Q: The target is a DUF2007 domain-containing protein from a hydrothermal vent metagenome: MTKSPLFNILNSIMATRIRYIDLYSLSDDVDANIIENLLEDSDIPCLVNKFKMTSDGLDRTLPGDKDILVEEDQVEYARQVITDAIEQGLIKNGHFKA

The starting antibody Fv, numbered sequentially along each chain, is: VH: EVQLVESGGGLVQPGGSLRLSCAASGFTSKILIIHWVRQAPGKGLEWVGWIIVGYGRTDYADSVKGRFTISADTSKNTAYLQMNSLRAEDTAVYYCARIYLGLDYWGQGTLVTVSS VL: DIQMTQSPSSLSASVGDRVTITCRASQDIRNSLAWYQQKPGKAPKLLIYSASSLQSGVPSRFSGSGSGTDFTLTISSLQPEDFATYYCQQSFNSPWTFGQGTKVEIK

Structure prediction before any mutation:
Amino acid sequence: MTKSPLFNILNSIMATRIRYIDLYSLSDDVDANIIENLLEDSDIPCLVNKFKMTSDGLDRTLPGDKDILVEEDQVEYARQVITDAIEQGLIKNGHFKA
Amino acid sequence: EVQLVESGGGLVQPGGSLRLSCAASGFTSKILIIHWVRQAPGKGLEWVGWIIVGYGRTDYADSVKGRFTISADTSKNTAYLQMNSLRAEDTAVYYCARIYLGLDYWGQGTLVTVSS
Amino acid sequence: DIQMTQSPSSLSASVGDRVTITCRASQDIRNSLAWYQQKPGKAPKLLIYSASSLQSGVPSRFSGSGSGTDFTLTISSLQPEDFATYYCQQSFNSPWTFGQGTKVEIK
């Protein structure tokens, strides 16, 4: 009974969707970690999807591309962070998806 | 407090070697990228190279490739510039600087003089 | 390599003057251009990044403009502490390169 206010707060958070946009794709784990840390240092939350997708679904036995996803309202800022990293030579490979 | 402190400058003969240090402190970032920039007496600024601390990635100006090596000790947040086969034209004040949106933090520089 | 050409190499100005320094890149560098101030015996100080963004703590009399190949640093009303050498610098591609500098002297 006394946890009803907390439960309502948690439901409100769960009902508020934060849309993540698939922004950048690359194969190198080191580059992906560099990007993740650069975005975090810029206060940009990101998600990294690491599993290979095939026509039959997820294949955990094969290394796949890493997809970098960021919050919708930070896409342009994140694009600039990654673009600067590419231009400065900090990361080698990858391409924008959004 | 955020600081960059260079050390290790001095007088060296042509063909000699010298190692500079850049101690970084007070930085809370997960990525620390240190640049070396030099300035010959009475001249402008010249970029030398950079390192991503902890990742071992580097790049160099053509004028120093093969002679200079940038390294770092991640546990000490310290970058190093190993200078070999020194020439008179390497005489300069050597700065280290941190990159974020630009080179926003600079050390005070250390003088390297290459002379007989 | 991207060459950065500053103009003028030096200028003389009085306190209160509007000062304009230009920087030209040998190729399109978008907005990857920074401006630095350096006083004798001191390390450079970042003024402007991304061509037009004012660094924290820098007085608002400093402004940057331009994109592509042509860039301008403007000091709207020169102050005694602004007598220094100014450098532009591109961070578009390695190797990073600086302009040759512009010395601003008191008239």

A: All structures and effects here are computed predictions, with no binding measurements behind them.

Q: What does VH S29→F + VL S94→G do?

A: Predicted binding is reduced, so the starting design remains the parent sequence. VH F29 rests against target D41, which serine only grazes, while VL G94 loses a faint touch on target E87. These contacts do not explain the decline.

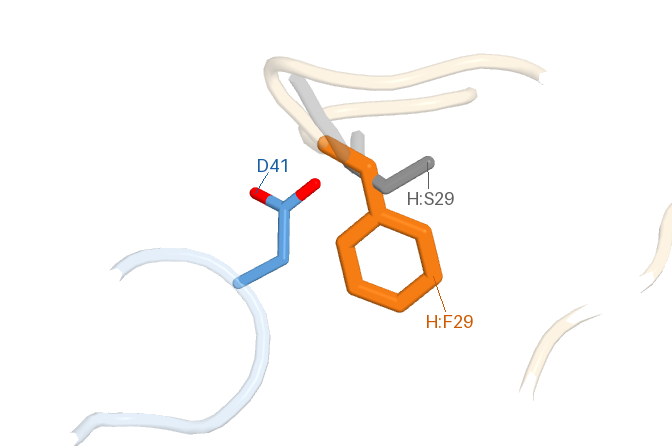
VH S29→F beside target D41, with the old side chain gray, the new orange and target residues blue. These views use one predicted model apiece and draw its polar contacts as dashes; the text goes by what most predictions agree on, which may be fewer bonds.

Q: And VH K30→Y + I31→V?

A: This is predicted to be very harmful, and the variant cannot be placed reliably. In the parent, VH K30 forms a salt bridge with target E40, and VH I31 lies against target N37 and L38. Losing either the charge or some hydrophobic bulk could be responsible.

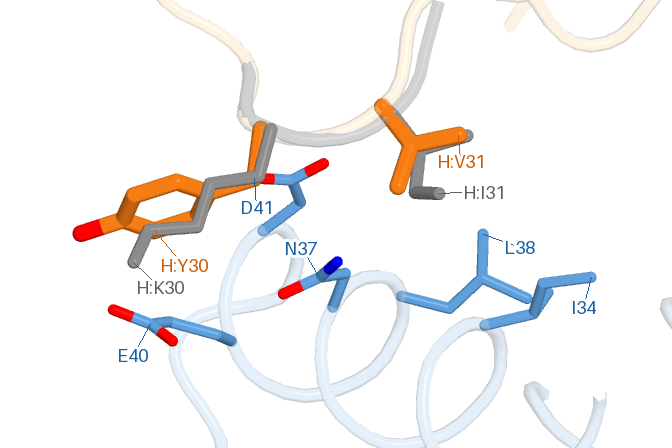
VH K30→Y + I31→V laid onto the parent pose, with target I34, N37, L38, E40 and D41.

Q: What about VH Y100→L + VL N31→D + VL N93→D?

A: It is expected to be a weaker binder and is dropped. VH L100 loses tyrosine's glancing contacts with target S42 and Y77, although VL S32 gains a hydrogen bond to target E87. The added aspartates may be unwelcome near this acidic surface.

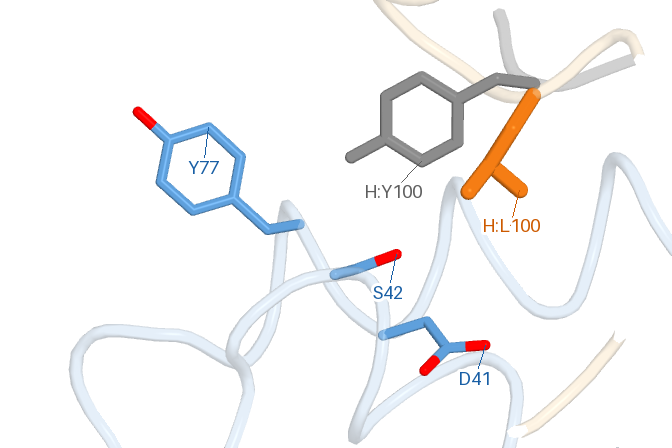
VH Y100→L with target D41, S42 and Y77.

Q: How does VH I52→L + VH Y55→F + VL F92→W fare?

A: Predicted binding is greatly reduced, and the pose becomes uncertain. Phenylalanine lacks the hydroxyl of VH Y55, a residue that hydrogen-bonds to target N33 and N37. Reshaping VH I52 against target L90, or VL F92 against target E87, may also contribute.

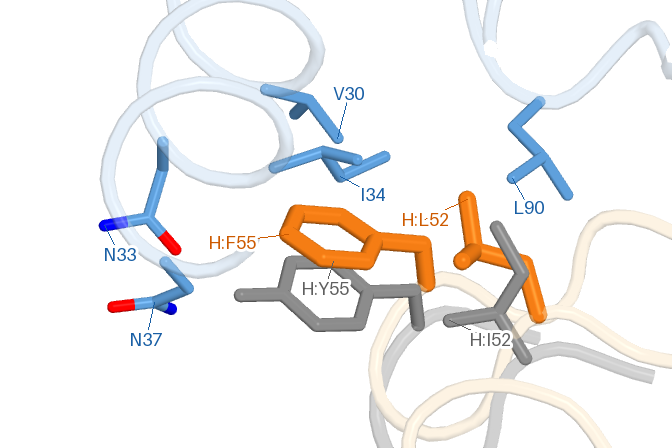
VH I52→L + Y55→F laid onto the parent pose, with target V30, N33, I34, N37 and L90.

Q: What happens with VH Y100→F + VL F92→M?

A: Predicted binding is improved, and this becomes the parent sequence. VH F100 settles against target D41 and S42, which tyrosine only skims, while VL M92 has a looser hold on target E87. The ring may sit better without its hydroxyl, but neither change is tested alone.

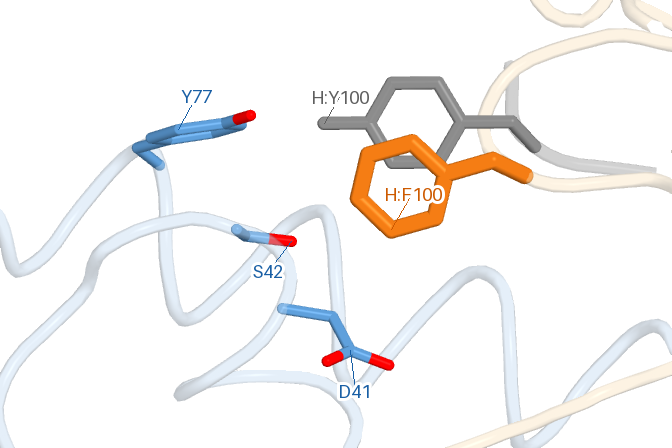
VH Y100→F with target D41, S42 and Y77.

Q: And VL S32→K + M92→Y + N93→S?

A: These are predicted to be helpful together, and all are carried forward. VL K32 turns a marginal contact with target D84 into a salt bridge, and VL Y92 puts a ring back against target E87. VL S93, like the asparagine, only brushes that glutamate. The gains plausibly outweigh VH F100 slipping off target S42.

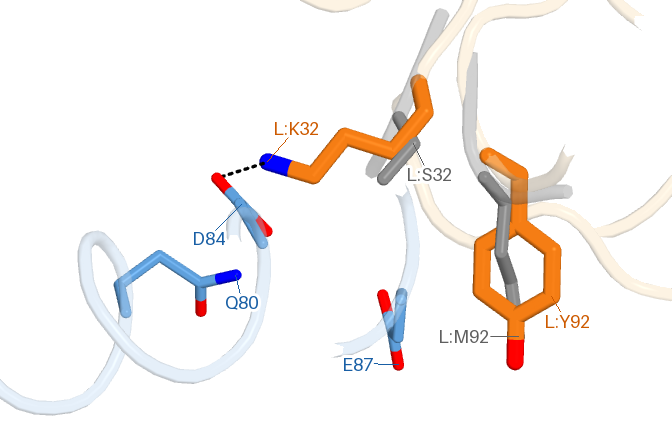
VL S32→K + M92→Y with target Q80, D84 and E87.

Q: What does VH Y55→L + R57→L do?

A: It is predicted to impair binding severely, leaving no dependable pose. In the parent, VH Y55 covers target V30, N33 and I34, while VH R57 pairs with target D31 and hydrogen-bonds to the backbone of target L90. Leucines offer no ring, charge or side-chain hydrogen bonds, which probably explains the loss.

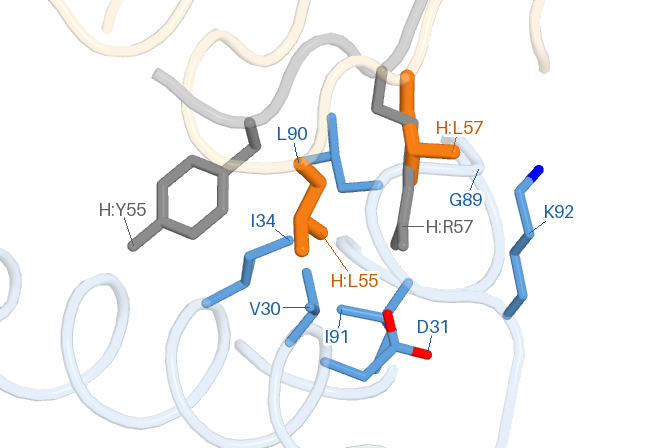
VH Y55→L + R57→L laid onto the parent pose, near target V30, D31, I34 and L90.

Q: How about VH I31→K + Y55→D?

A: A much weaker binder is expected, with its placement unresolved. Both original side chains lean on target I34, and VH I31 also meets target L38. Charged replacements probably suit this hydrophobic patch poorly.

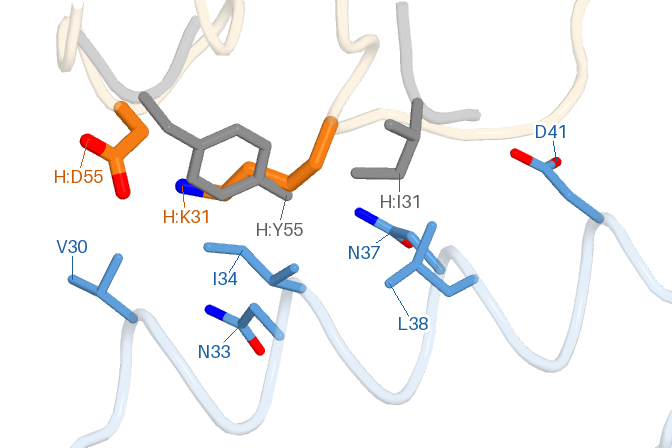
VH I31→K + Y55→D with target V30, N33, I34, N37, L38 and D41.

Q: And VH K30→S + Y55→K?

A: Predicted binding is sharply reduced, and no trustworthy pose emerges. Serine cannot reproduce the salt bridge from VH K30 to target E40, and lysine lacks the ring that VH Y55 lays over target V30 and I34. Either loss could matter.

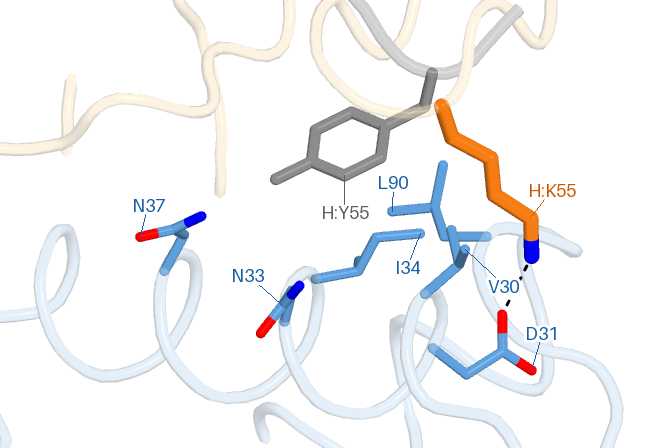
VH Y55→K with target V30, D31, N33, I34, N37 and L90.

Q: What comes of VH I99→K + VL S91→T?

A: The pair is predicted to improve binding and joins the parent sequence. VH I99 has no consistent target contact, whereas the longer, polar lysine hydrogen-bonds to target Q88. VL T91 gives up the backbone hydrogen bond that serine makes with the same glutamine. The trade appears favorable, though the separate contributions are unknown.

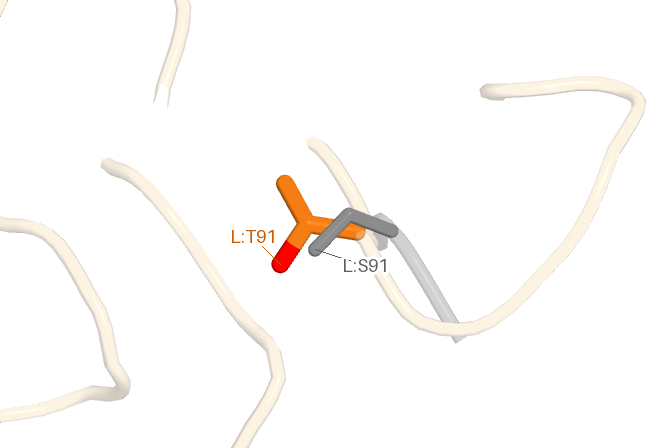
VL S91→T, with no target residue close enough to be drawn.

Q: What about VH S29→H + I31→K?

A: This is predicted to be very harmful, and the binding position is unclear. VH S29 hardly reaches target D41, whereas VH I31 nestles against target N37 and L38. That makes the lysine the likelier cause, consistent with the earlier variant containing it.

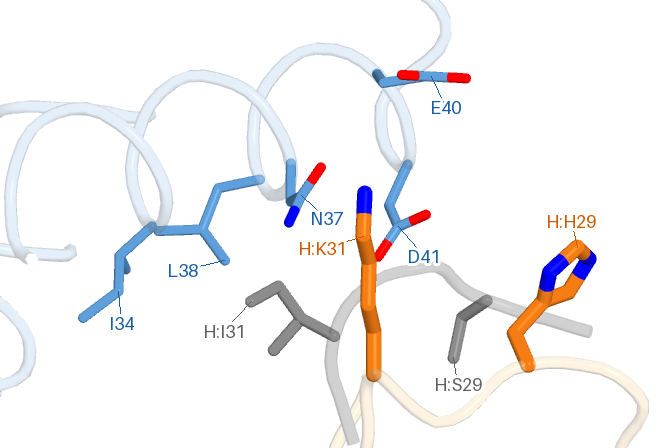
VH S29→H + I31→K laid onto the parent pose, with target I34, N37, L38, E40 and D41.

Q: How does VH Y55→K + F100→G fare?

A: Predicted binding is greatly reduced. VH K55 forms salt bridges with target D28 and D31 and still meets V30, but loses tyrosine's contacts with target N33, I34 and N37. VH G100 has no ring to press against target D41. The new charge pairs apparently cannot make up for these losses.

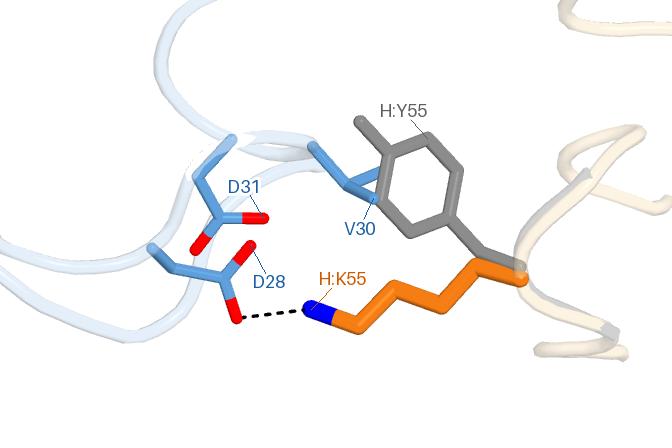
VH Y55→K with target D28, V30 and D31, the parent laid onto the new pose.

Q: And VH Y55→W + VL W96→S?

A: It is expected to be a far weaker binder, and it docks differently. VH W55 lies against target S42, I44 and Y77, away from tyrosine's site, while VL S96 loses tryptophan's contact with target Q88. Extra bulk at one position or missing bulk at the other may unseat the Fv.

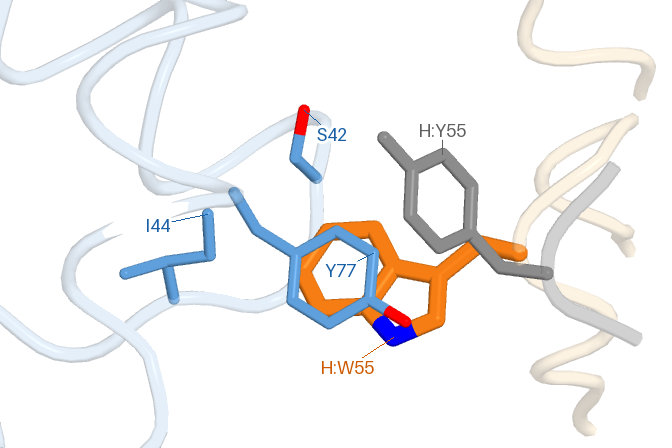
VH Y55→W with target S42, I44 and Y77, the parent laid onto the new pose.

Q: What does VH I52→A + VL R30→N do?

A: It is predicted to impair binding and is not kept. VH A52 scarcely reaches target L90, which isoleucine sits against, and neutral VL N30 loses arginine's salt bridges to target D84 and E87. Both losses plausibly contribute.

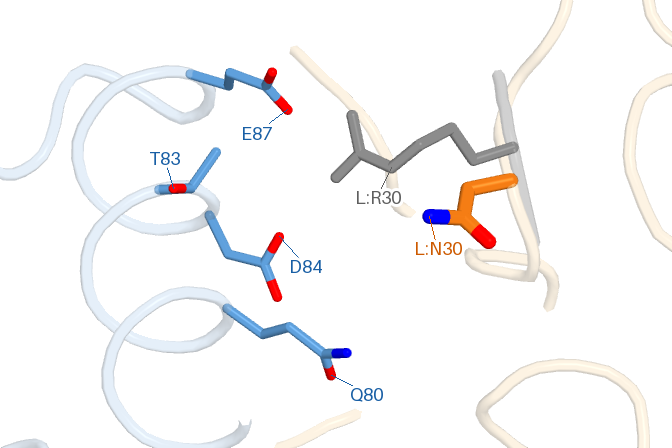
VL R30→N with target Q80, T83, D84 and E87.

Q: How about VH S29→Y + VH I52→T + VL S93→N?

A: Predicted binding is much reduced, and the pose shifts. VH Y29 leaves the vicinity of target D41 for Q88 and L90, while VH T52 leaves target L90 and only grazes Y77. VL N93 loses a faint contact with target E87. A smaller, more polar side chain at VH 52 may anchor the original pose less well.

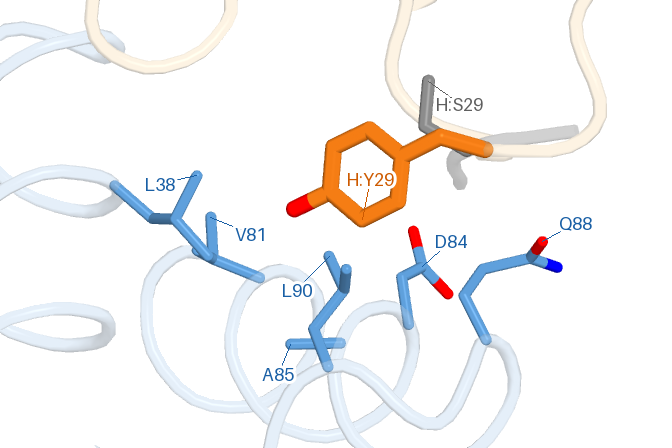
VH S29→Y near target L38, Q88 and L90, the parent laid onto the new pose.

Q: And VL Y92→T + S94→Y?

A: Predicted binding is essentially unchanged, so the parent sequence stays. VL T92 largely lets go of target E87, while VL Y94, unlike serine, rests on target Q88 and hydrogen-bonds to its backbone. Elsewhere, VH I52 gains contact with target I34, but losses include the VH K99 hydrogen bond to target Q88 and the VL R30 salt bridge to target D84. These effects seem to cancel.

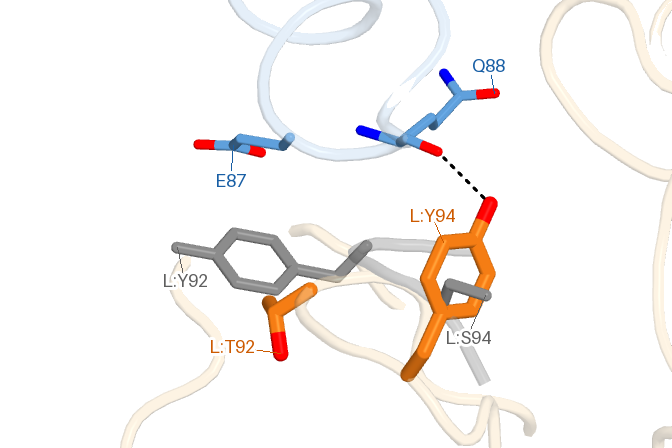
VL Y92→T + S94→Y with target E87 and Q88.

Q: Which design is best overall?

A: It carries VH I99→K + Y100→F and VL S32→K + S91→T + F92→Y + N93→S. Its interface is modelled with confidence, and it is expected to be a much stronger binder than the starting design: VH: EVQLVESGGGLVQPGGSLRLSCAASGFTSKILIIHWVRQAPGKGLEWVGWIIVGYGRTDYADSVKGRFTISADTSKNTAYLQMNSLRAEDTAVYYCARKFLGLDYWGQGTLVTVSS VL: DIQMTQSPSSLSASVGDRVTITCRASQDIRNKLAWYQQKPGKAPKLLIYSASSLQSGVPSRFSGSGSGTDFTLTISSLQPEDFATYYCQQTYSSPWTFGQGTKVEIK

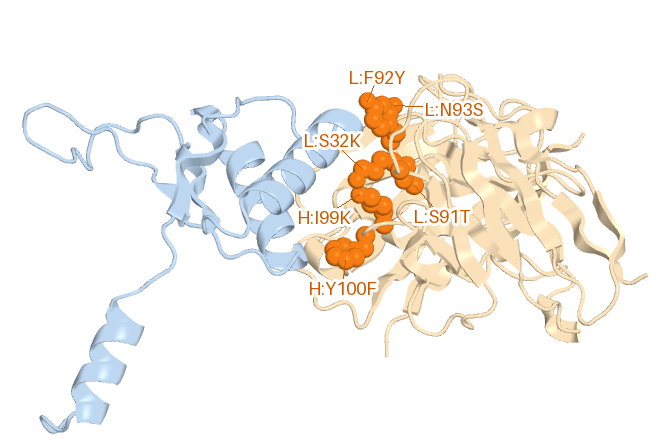
The whole final complex, with the target pale blue, the binder pale orange and side chains that differ from the start as orange spheres.

Q: What does this target want from a binder?

A: The predictions favor a hydrophobic center bordered by positive charges. At the center, VH I31 meets target L38, and VH I33, W50 and I52 gather around target L90. VH Y55 both covers target V30 and I34 and hydrogen-bonds to target N33 and N37.

Around them, VH K30 pairs with target E40, VH R57 with target D31, VL K32 with target D84, and VL R30 with target D84 and E87. Target Q88 takes a hydrogen bond from VH K99 and a ring from VL W96. VH F100 and VL Y92 lay further rings on target D41 and E87, though VL 92 appears more tolerant of change.

The predictions argue against replacing VH Y55, putting a charge at VH 31, shrinking VH I52, removing the basic residues or adding acids nearby. Because every variant combines changes, each of these preferences is an inference.